The binding site on this target, a LuxR family transcriptional regulator from Mesorhizobium, posed a problem of mixed chemistry. A short stretch where a loop entered a helix carried both positive and negative charges, while the helix beside it exposed aromatic and small polar side chains. A nanobody had to accommodate both surfaces at once.

Target sequence: MAGLALTERLMTLTAPPPTATVRLTARERDSLALVAEGKTDWEISVILGIAEATVRFHVDNARRMLGAVNRAQAVARLVNQRLI

Starting nanobody: DVQLVESGGGLVQAGGSLRVSCAASGRTVSDLTVGWFRQAPGKEREFVAAIKWSGGSTYYADSVKGRFTISRDSAKNTVYLQMNSLKPEDTAVYYCAATDANFPGEVSDEDNYRYWGQGTQVTVSS

Predicted structure:
């Protein structure tokens, strides 16, 4: 087991491969970014000028597109994609 | 993933007709809401028409109602925009866009659309 194979195993365990083609709509990205700033769904609805139920739909879609199980993980993955 | 390719643009005289097409790959159009937007030089992009596959509902901007018809062909994975009675004001780059079919937001809001084509030029001469 060369050091290369161990390195690949450690990288798999510590950093999932980036999703090269994740596409968020502008509303999805803006909504999740505002969640990351600590805004409630109602506050986001006022900022974006859309219904609160529509905000929840955008955040949930963004979560699914990022492969996240909850909002906190979705925010973390959004941030990690921008750092890489 | 979904890729959208527009075709059928060109030069046409006022009063004429043209059909533009949006071919989708990666998913059937039945899973999508497909919309057409257009951008004239120096103007903001504006909504033209959309079709929701679920129920087959169609939507049109007031400026094109009665002149433009949006339709779909699931066998070819393609959405069409038939443009009749064309006016010089219809001159623009026409963009195809798509988003999830079950999205409850407004089909006229371009910020709800996930996938975008590169556009096809339509020029209407007087």
């Amino acid at each position: 087991m060369a050091g290369l194979a161990l390195t690949e195993r450690l990288m798999t365990l510590t950093a999932p491969p980036p999703t090269a083609t994740v596409r968020l709509t502008a509303r999805e990205r803006d909504s999740l970014a505002l969640v990351a700033e600590g805004k409630t769904d109602w506050e986001i609805s006022v900022i974006l000028g859309i219904a609160e139920a529509t905000v929840r739909f955008h955040v949930d879609n963004a979560r699914r597109m990022l492969g996240a199980v909850n909002r906190a993980q979705a925010v973390a993955r959004l941030v990690n994609q921008r750092l890489i | 993933d979904v890729q959208l390719v527009e075709s059928g643009g060109g030069l046409v005289q006022a009063g004429g007709s043209l059909r533009v097409s949006c071919a989708a790959s990666g998913r059937t159009v039945s899973d999508l809401t497909v919309g057409w937007f257009r951008q004239a030089p120096g103007k903001e992009r504006e909504f033209v028409a959309a079709i929701k596959w679920s129920g087959g509902s169609t939507y049109y901007a007031d400026s094109v109602k009665g002149r433009f018809t949006i339709s779909r062909d699931s066998a070819k994975n393609t959405v069409y925009l038939q443009m009749n009675s064309l006016k010089p004001e219809d001159t623009a780059v026409y963009y195809c866009a798509a988003t999830d079919a079950n999205f409850p937001g407004e089909v006229s809001d371009e910020d709800n659309y996930r996938y975008w084509g590169q556009g096809t030029q339509v020029t209407v001469s007087s």

All structures and outcomes here were computed, and no effect on binding was checked by experiment. Residues are numbered sequentially along each chain, without an antibody numbering scheme.

The starting nanobody engaged the target mostly through CDR3. Its Arg114 formed a salt bridge with target Glu28, hydrogen-bonded to the backbone of Arg23, and lay against Arg23, Thr25 and Met65. Binder Asp109 paired with target Arg27, Asp111 rested on Ala26 and Arg27, and Pro104 met Phe57. Binder Tyr115 and framework Asp1 both reached target Arg23. Each design was compared with the parent sequence, meaning the best one up to that point.

## Design 1

D100L/D111L/N112S, all in CDR3, ranked better and became the parent sequence. Leu111 kept the aspartate's contacts with target Ala26 and Arg27, and its main-chain hydrogen bonding extended from Arg27 to Ala26 as well. Leu100 just reached target Asn61, while Ser112 remained as peripheral as the asparagine had been. Binder Asn102 gained contact with target Phe57, although Arg114 and Tyr115 stopped packing against Arg23. Leucine may suit the nonpolar surface around target Ala26, but the three mutations could not be credited separately.

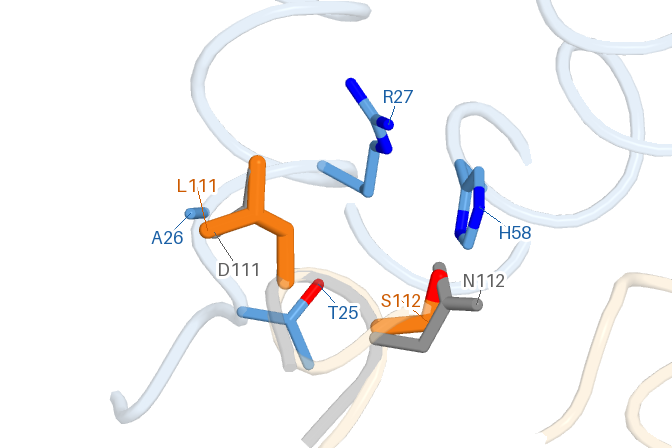
D111L and N112S near target Thr25, Ala26, Arg27 and His58, with old side chains in gray, new ones in orange and target residues in blue. Here and below, any dashes link polar atoms that lie close in one sampled model; a bond that most other predictions lack is treated as absent in the text.

## Design 2

N102L/S112D ranked worse than the parent sequence. Leu102 only brushed target Phe57, where the asparagine had made fuller contact, and Asp112 stayed at the margin of target Thr25, Arg27 and His58. Binder Phe103 lost its contact with target His58. Arg114 and Tyr115 returned to target Arg23, but this apparently did not offset the losses on the aromatic surface.

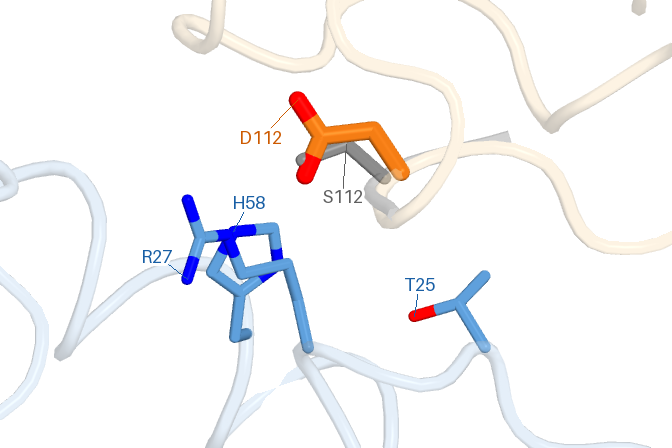
S112D beside target Thr25, Arg27 and His58.

## Design 3

With N102E/Y113H/R114G, the nanobody ranked far worse, and no reliable complex was predicted. Glycine removed the side chain that had paired with target Glu28 and covered Thr25 and Met65. Glutamate put a charge at a position facing target Phe57, whereas Tyr113 had only grazed target Thr25. Losing the arginine was a plausible cause, though this design did not isolate it.

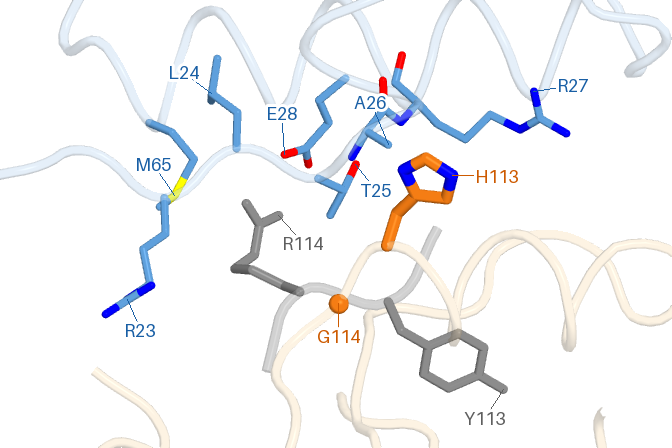
R114G and Y113H laid onto the parent's pose, near target Arg23, Thr25, Glu28 and Met65.

## Design 4

The CDR2 mutation S57T left the ranking about the same and was not kept. Neither serine nor threonine touched the target consistently, so the extra methyl group probably had little to act on.

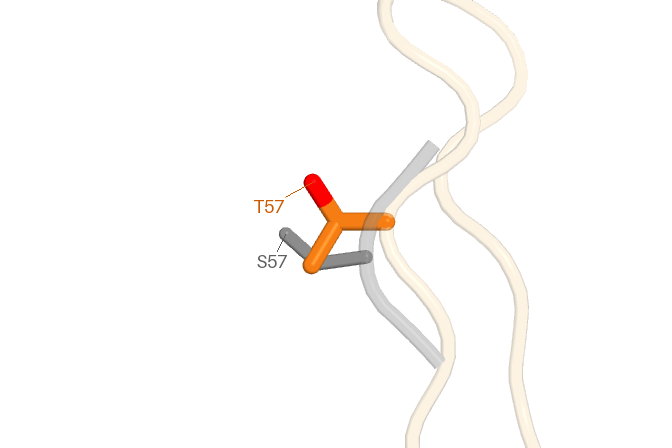
S57T, with no target residue close enough to be drawn.

## Design 5

D109I alone ranked far worse. Binder Asp109 had formed a salt bridge with target Arg27, and with isoleucine there the nanobody could no longer be placed with confidence. A hydrocarbon side chain cannot balance a guanidinium group, which suggested that this charge pair helped hold CDR3 in position.

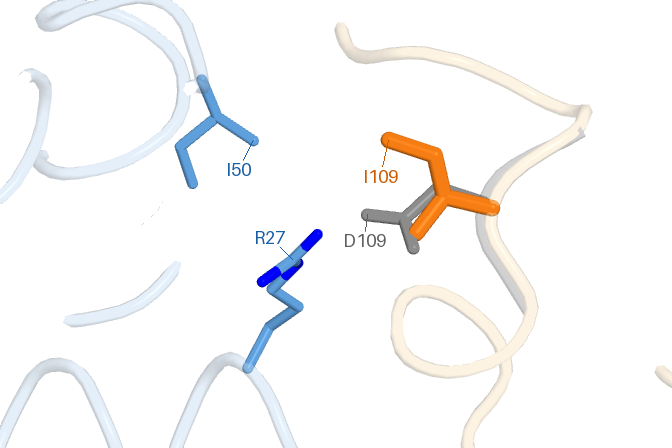
D109I laid onto the parent's pose, near target Arg27 and Ile50.

## Design 6

Another single mutation, R114Q, ranked far worse and left the binding mode uncertain. Glutamine can donate hydrogen bonds, but it is shorter than arginine and neutral. It probably could neither replace the salt bridge to target Glu28 nor span the surface from Thr25 to Met65.

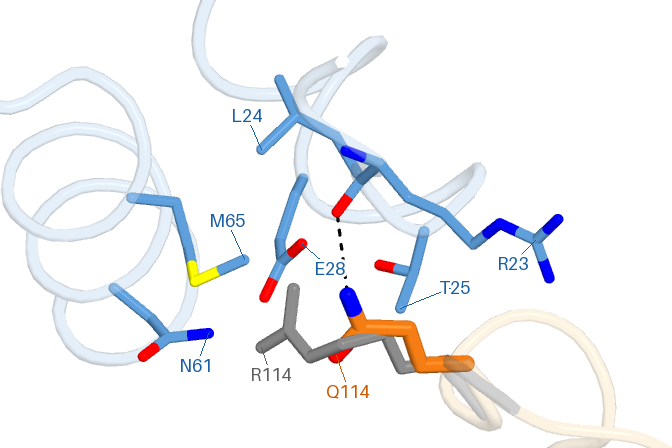
R114Q among target Arg23, Thr25, Glu28 and Met65.

## Design 7

P104F/S112I ranked far worse, with no dependable placement on the target. Binder Pro104 had rested against target Phe57. Phenylalanine might in principle stack there, but it is much larger and lacks proline's restraint on the backbone. Isoleucine also added branched bulk where Ser112 had skirted target Thr25, Arg27 and His58. Either could have disturbed the loop.

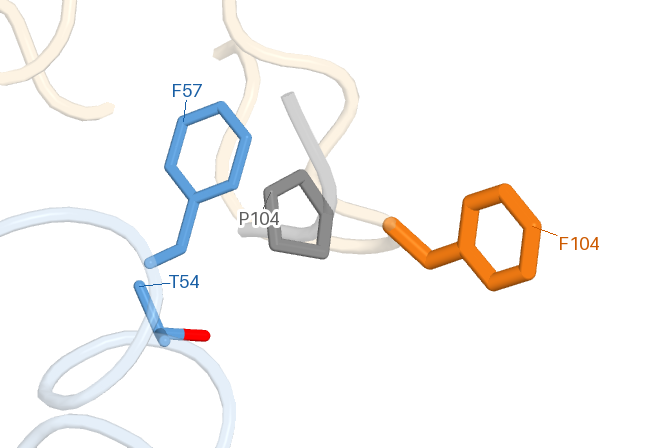
P104F laid onto the parent's pose, beside target Thr54 and Phe57.

## Design 8

The combination G105K/D109S/L111I ranked far worse, and its docking was unresolved. Serine removed the charge that had paired with target Arg27, a loss that may have sufficed, judging from D109I. Lysine also replaced a flexible glycine near target Thr54, and isoleucine placed a branch next to the main chain that had bonded to target Ala26 and Arg27.

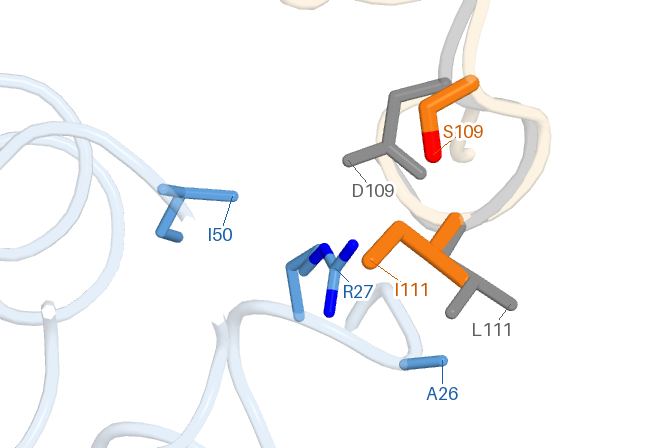
L111I and D109S laid onto the parent's pose, near target Ala26, Arg27 and Ile50.

## Design 9

F103I/D109R/S112N ranked far worse and yielded no trustworthy complex. Arg109 put a positive charge where the parent had paired with target Arg27, presumably turning attraction into repulsion. Isoleucine removed the ring that had lain across target Thr54, Phe57 and His58. Asn112 simply restored the starting residue and seemed the least likely cause.

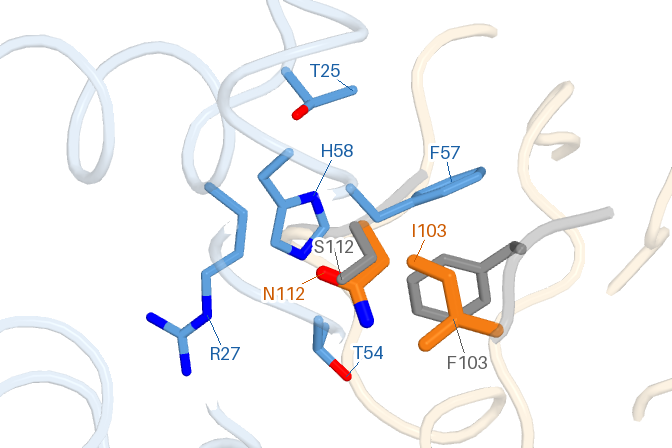
F103I and S112N with target Thr25, Arg27, Thr54, Phe57 and His58.

## Design 10

For G105E/L111R/R114L, the ranking was far worse and the nanobody's position uncertain. Leu114 offered no charge to target Glu28, Arg111 brought a like charge toward target Arg27, and Glu105 replaced the glycine near target Thr54. The changes may have made both electrostatics and loop shape less favorable, in unknown proportions.

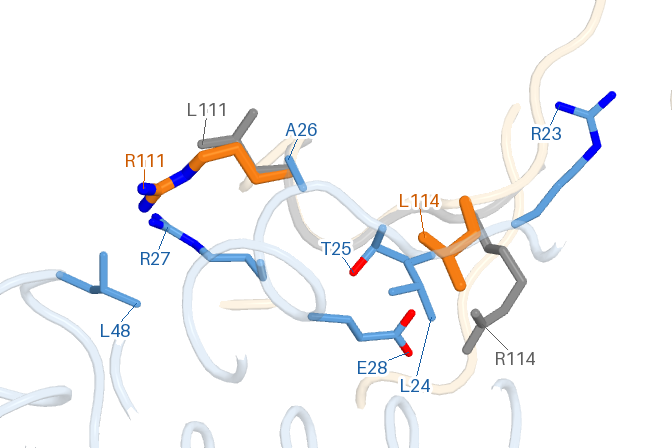
R114L and L111R laid onto the parent's pose, near target Arg23, Ala26, Arg27 and Glu28.

## Design 11

N102G/S112D/R114A ranked far worse, without a convincing bound arrangement. Glycine removed the side chain touching target Phe57, and alanine was too short and nonpolar to engage target Glu28. Asp112 had been compatible with a defined complex in design 2, so the truncations, particularly of Arg114, were the likelier explanation.

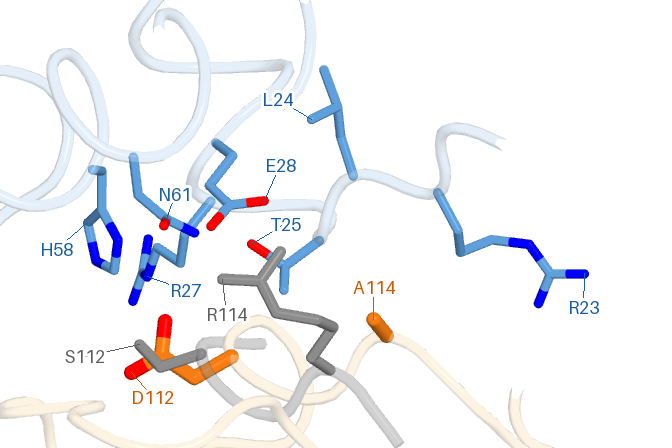
R114A and S112D near target Arg23, Thr25, Arg27, Glu28 and His58.

## Design 12

The conservative mutation R114K ranked worse. Lysine preserved the salt bridge to target Glu28, the hydrogen bond to the Arg23 backbone and the contact with Thr25. It lost target Met65, however, and binder Leu111 lost its main-chain bond to target Ala26. Positive charge seemed enough to retain the pose, with arginine's longer reach and flat guanidinium group providing a fuller fit.

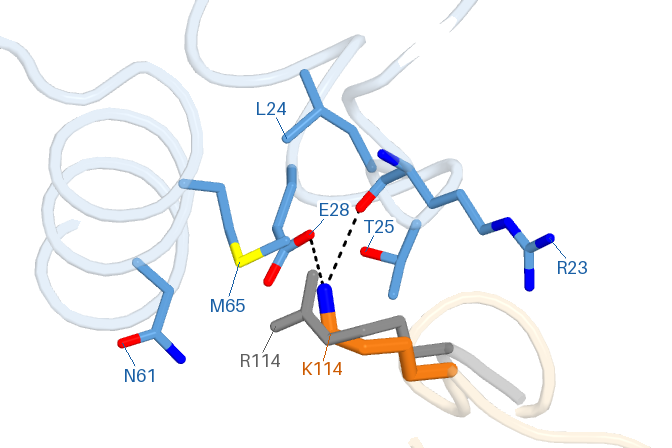
R114K among target Arg23, Thr25, Glu28 and Met65.

## Design 13

L32Y/S108A ranked better and was adopted as the parent sequence. Neither position, one in CDR1 and one in CDR3, made lasting contact with the target before or after, yet the interface shifted. Binder Glu106 settled against target Thr54, and Arg114 and Tyr115 regained their packing with target Arg23. Meanwhile, binder Asn102 and Pro104 left target Phe57, and Phe103 left His58. An indirect effect on loop conformation was plausible, but the contacts did not explain the gain or assign it to either mutation.

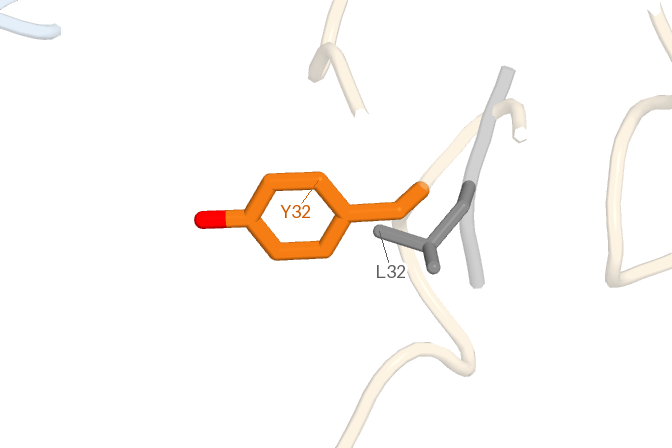
L32Y, with no target residue near enough to be shown.

## Design 14

V34I, in CDR1, ranked about level with the parent sequence, which was retained. Neither side chain engaged the target, and the slightly larger hydrophobic residue appeared to be tolerated without benefit.

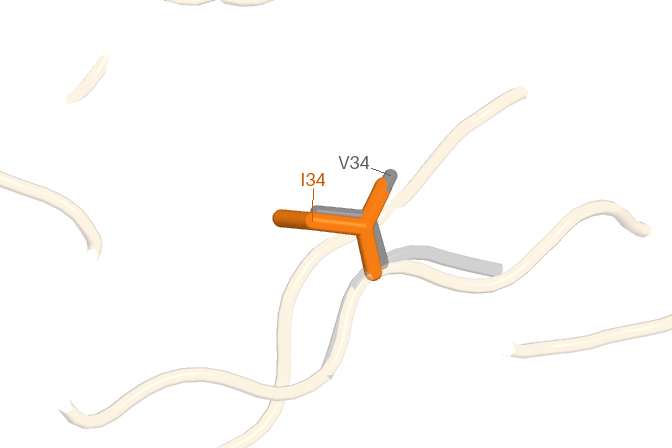
V34I, with no target residue within drawing range.

## Design 15

E106V ranked better and was carried forward. Binder Glu106 had both touched target Thr54 and hydrogen-bonded to it, and valine kept only the packing. The hydrogen bond was therefore dispensable in the model. A compact nonpolar group may suit threonine's methyl group while avoiding the cost of partly stripping water from a carboxylate.

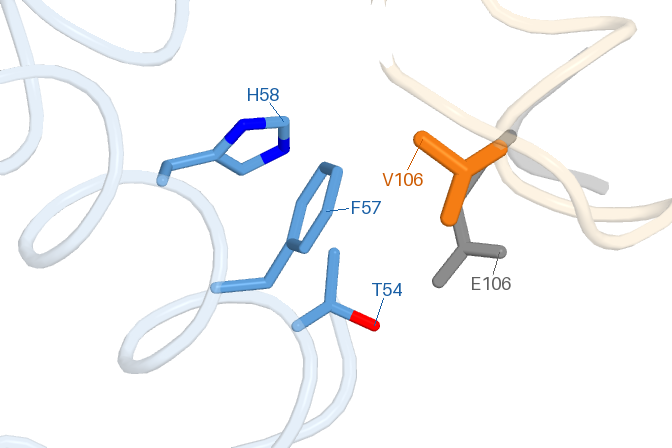
E106V beside target Thr54, Phe57 and His58.

## Design 16

Applied to this parent sequence, R114K ranked far worse. Lysine still bonded to the backbone of target Arg23 and lay against Arg23 and Thr25, but now lost the Glu28 salt bridge as well as Met65. Binder Leu100 also lost target Asn61. New contacts from binder Phe103 to target Phe57 and from Ser112 to target His58 did not compensate. The missing salt bridge may explain why the penalty exceeded that in design 12.

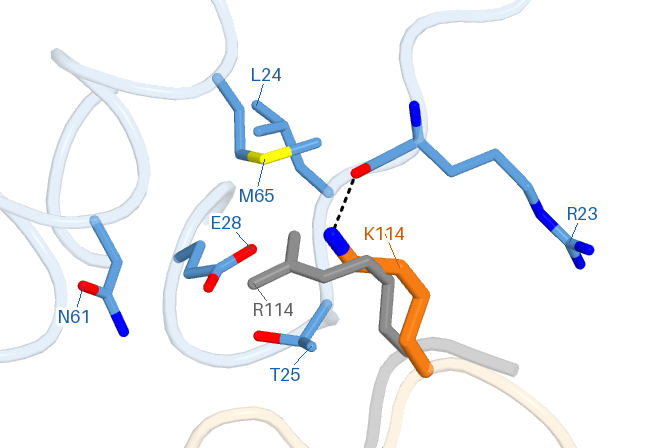
R114K with target Arg23, Thr25, Glu28, Asn61 and Met65.

## Design 17

V106D/L111D/S112D ranked far worse, and no well-defined complex emerged. Aspartates replaced the nonpolar side chains against target Thr54, Ala26 and Arg27, and a third occupied peripheral position 112. The starting nanobody had accommodated Asp111, so the trouble may have come from the accumulated negative charge in CDR3 or from Asp106 facing Thr54.

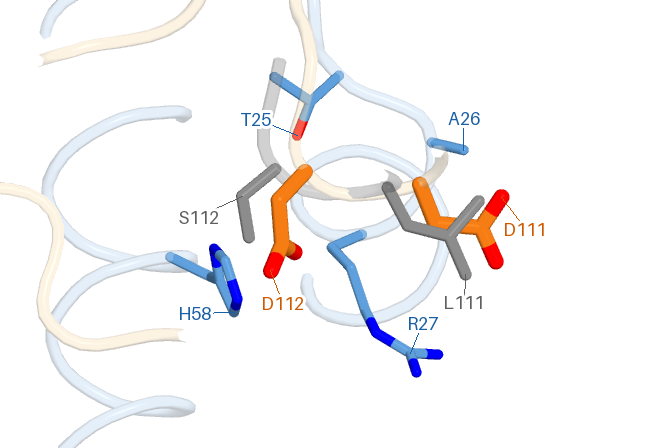
L111D and S112D near target Thr25, Ala26, Arg27 and His58.

## Design 18

L100M/L111H/Y113R ranked far worse, and the nanobody was modeled in a different pose. His111 lacked the leucine's packing and main-chain bonds with target Ala26 and Arg27. Met100 grazed target Ala51 instead of resting on Asn61, and Arg113 lost the tyrosine's faint contact with target Thr25. With the whole binder displaced, these differences could not be traced to one mutation.

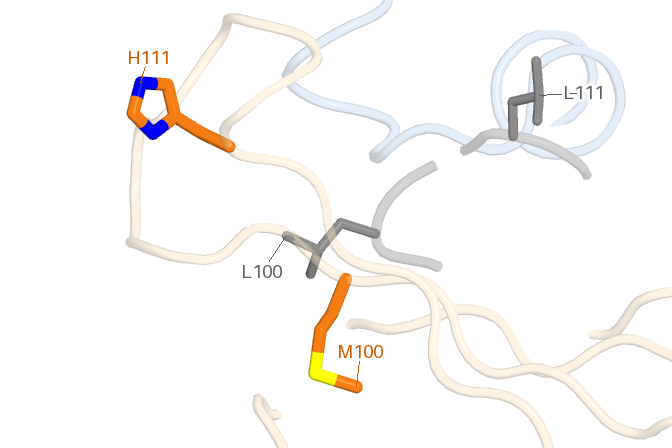
L111H and L100M, with the parent binder laid onto the new pose and no target residue close enough to be drawn.

## Design 19

Y113L/R114H/Y115D ranked far worse, with no credible docking predicted. Histidine is shorter than arginine and mostly neutral, making it a poor partner for target Glu28. Asp115 removed the ring that had lain against target Arg23, while Leu113 altered only a marginal contact with target Thr25. The result fitted the other substitutions of Arg114, although its neighbors could have contributed.

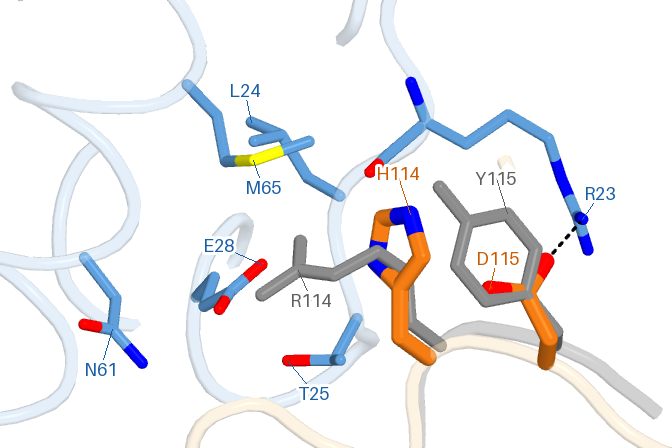
R114H and Y115D near target Arg23, Thr25, Glu28 and Met65.

## The resulting nanobody

The best sequence was design 15, which carried L32Y/D100L/E106V/S108A/D111L/N112S. It ranked far better than the starting nanobody, and its interface was predicted with confidence.

Final sequence: DVQLVESGGGLVQAGGSLRVSCAASGRTVSDYTVGWFRQAPGKEREFVAAIKWSGGSTYYADSVKGRFTISRDSAKNTVYLQMNSLKPEDTAVYYCAATLANFPGVVADELSYRYWGQGTQVTVSS

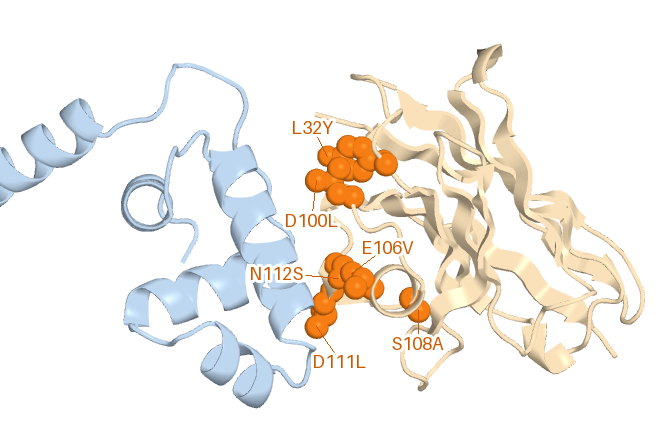
The whole final complex, with the target in pale blue, the binder in pale orange and side chains differing from the start as orange spheres.

## What the target favored

The predictions favored two charged anchors in CDR3: binder Asp109 against target Arg27, and binder Arg114 against target Glu28. Arg114 also bonded to the backbone of target Arg23 and covered Arg23, Thr25 and Met65. Every design that replaced either anchor ranked lower, even with lysine at 114. Binder Asp1 and Tyr115 completed the contacts with target Arg23, though neither was varied alone.

Around these anchors, the models favored small to medium nonpolar side chains: binder Val106 against target Thr54, Leu100 against Asn61, Ala101 against Phe57, and Leu111 against Ala26 and Arg27, where it also made main-chain hydrogen bonds. Only the valine's benefit was isolated. Tyr32 and Ala108 helped as a pair without steady contact with the target.

The predictions argued against neutralizing or reversing either anchor, and, less firmly because the mutations came in groups, against crowding CDR3 with aspartates, putting a basic residue at 111, or adding bulk at 104 and 105. For predicted binding, this site favored an aspartate at 109 and an arginine at 114, with compact hydrophobic contacts around them.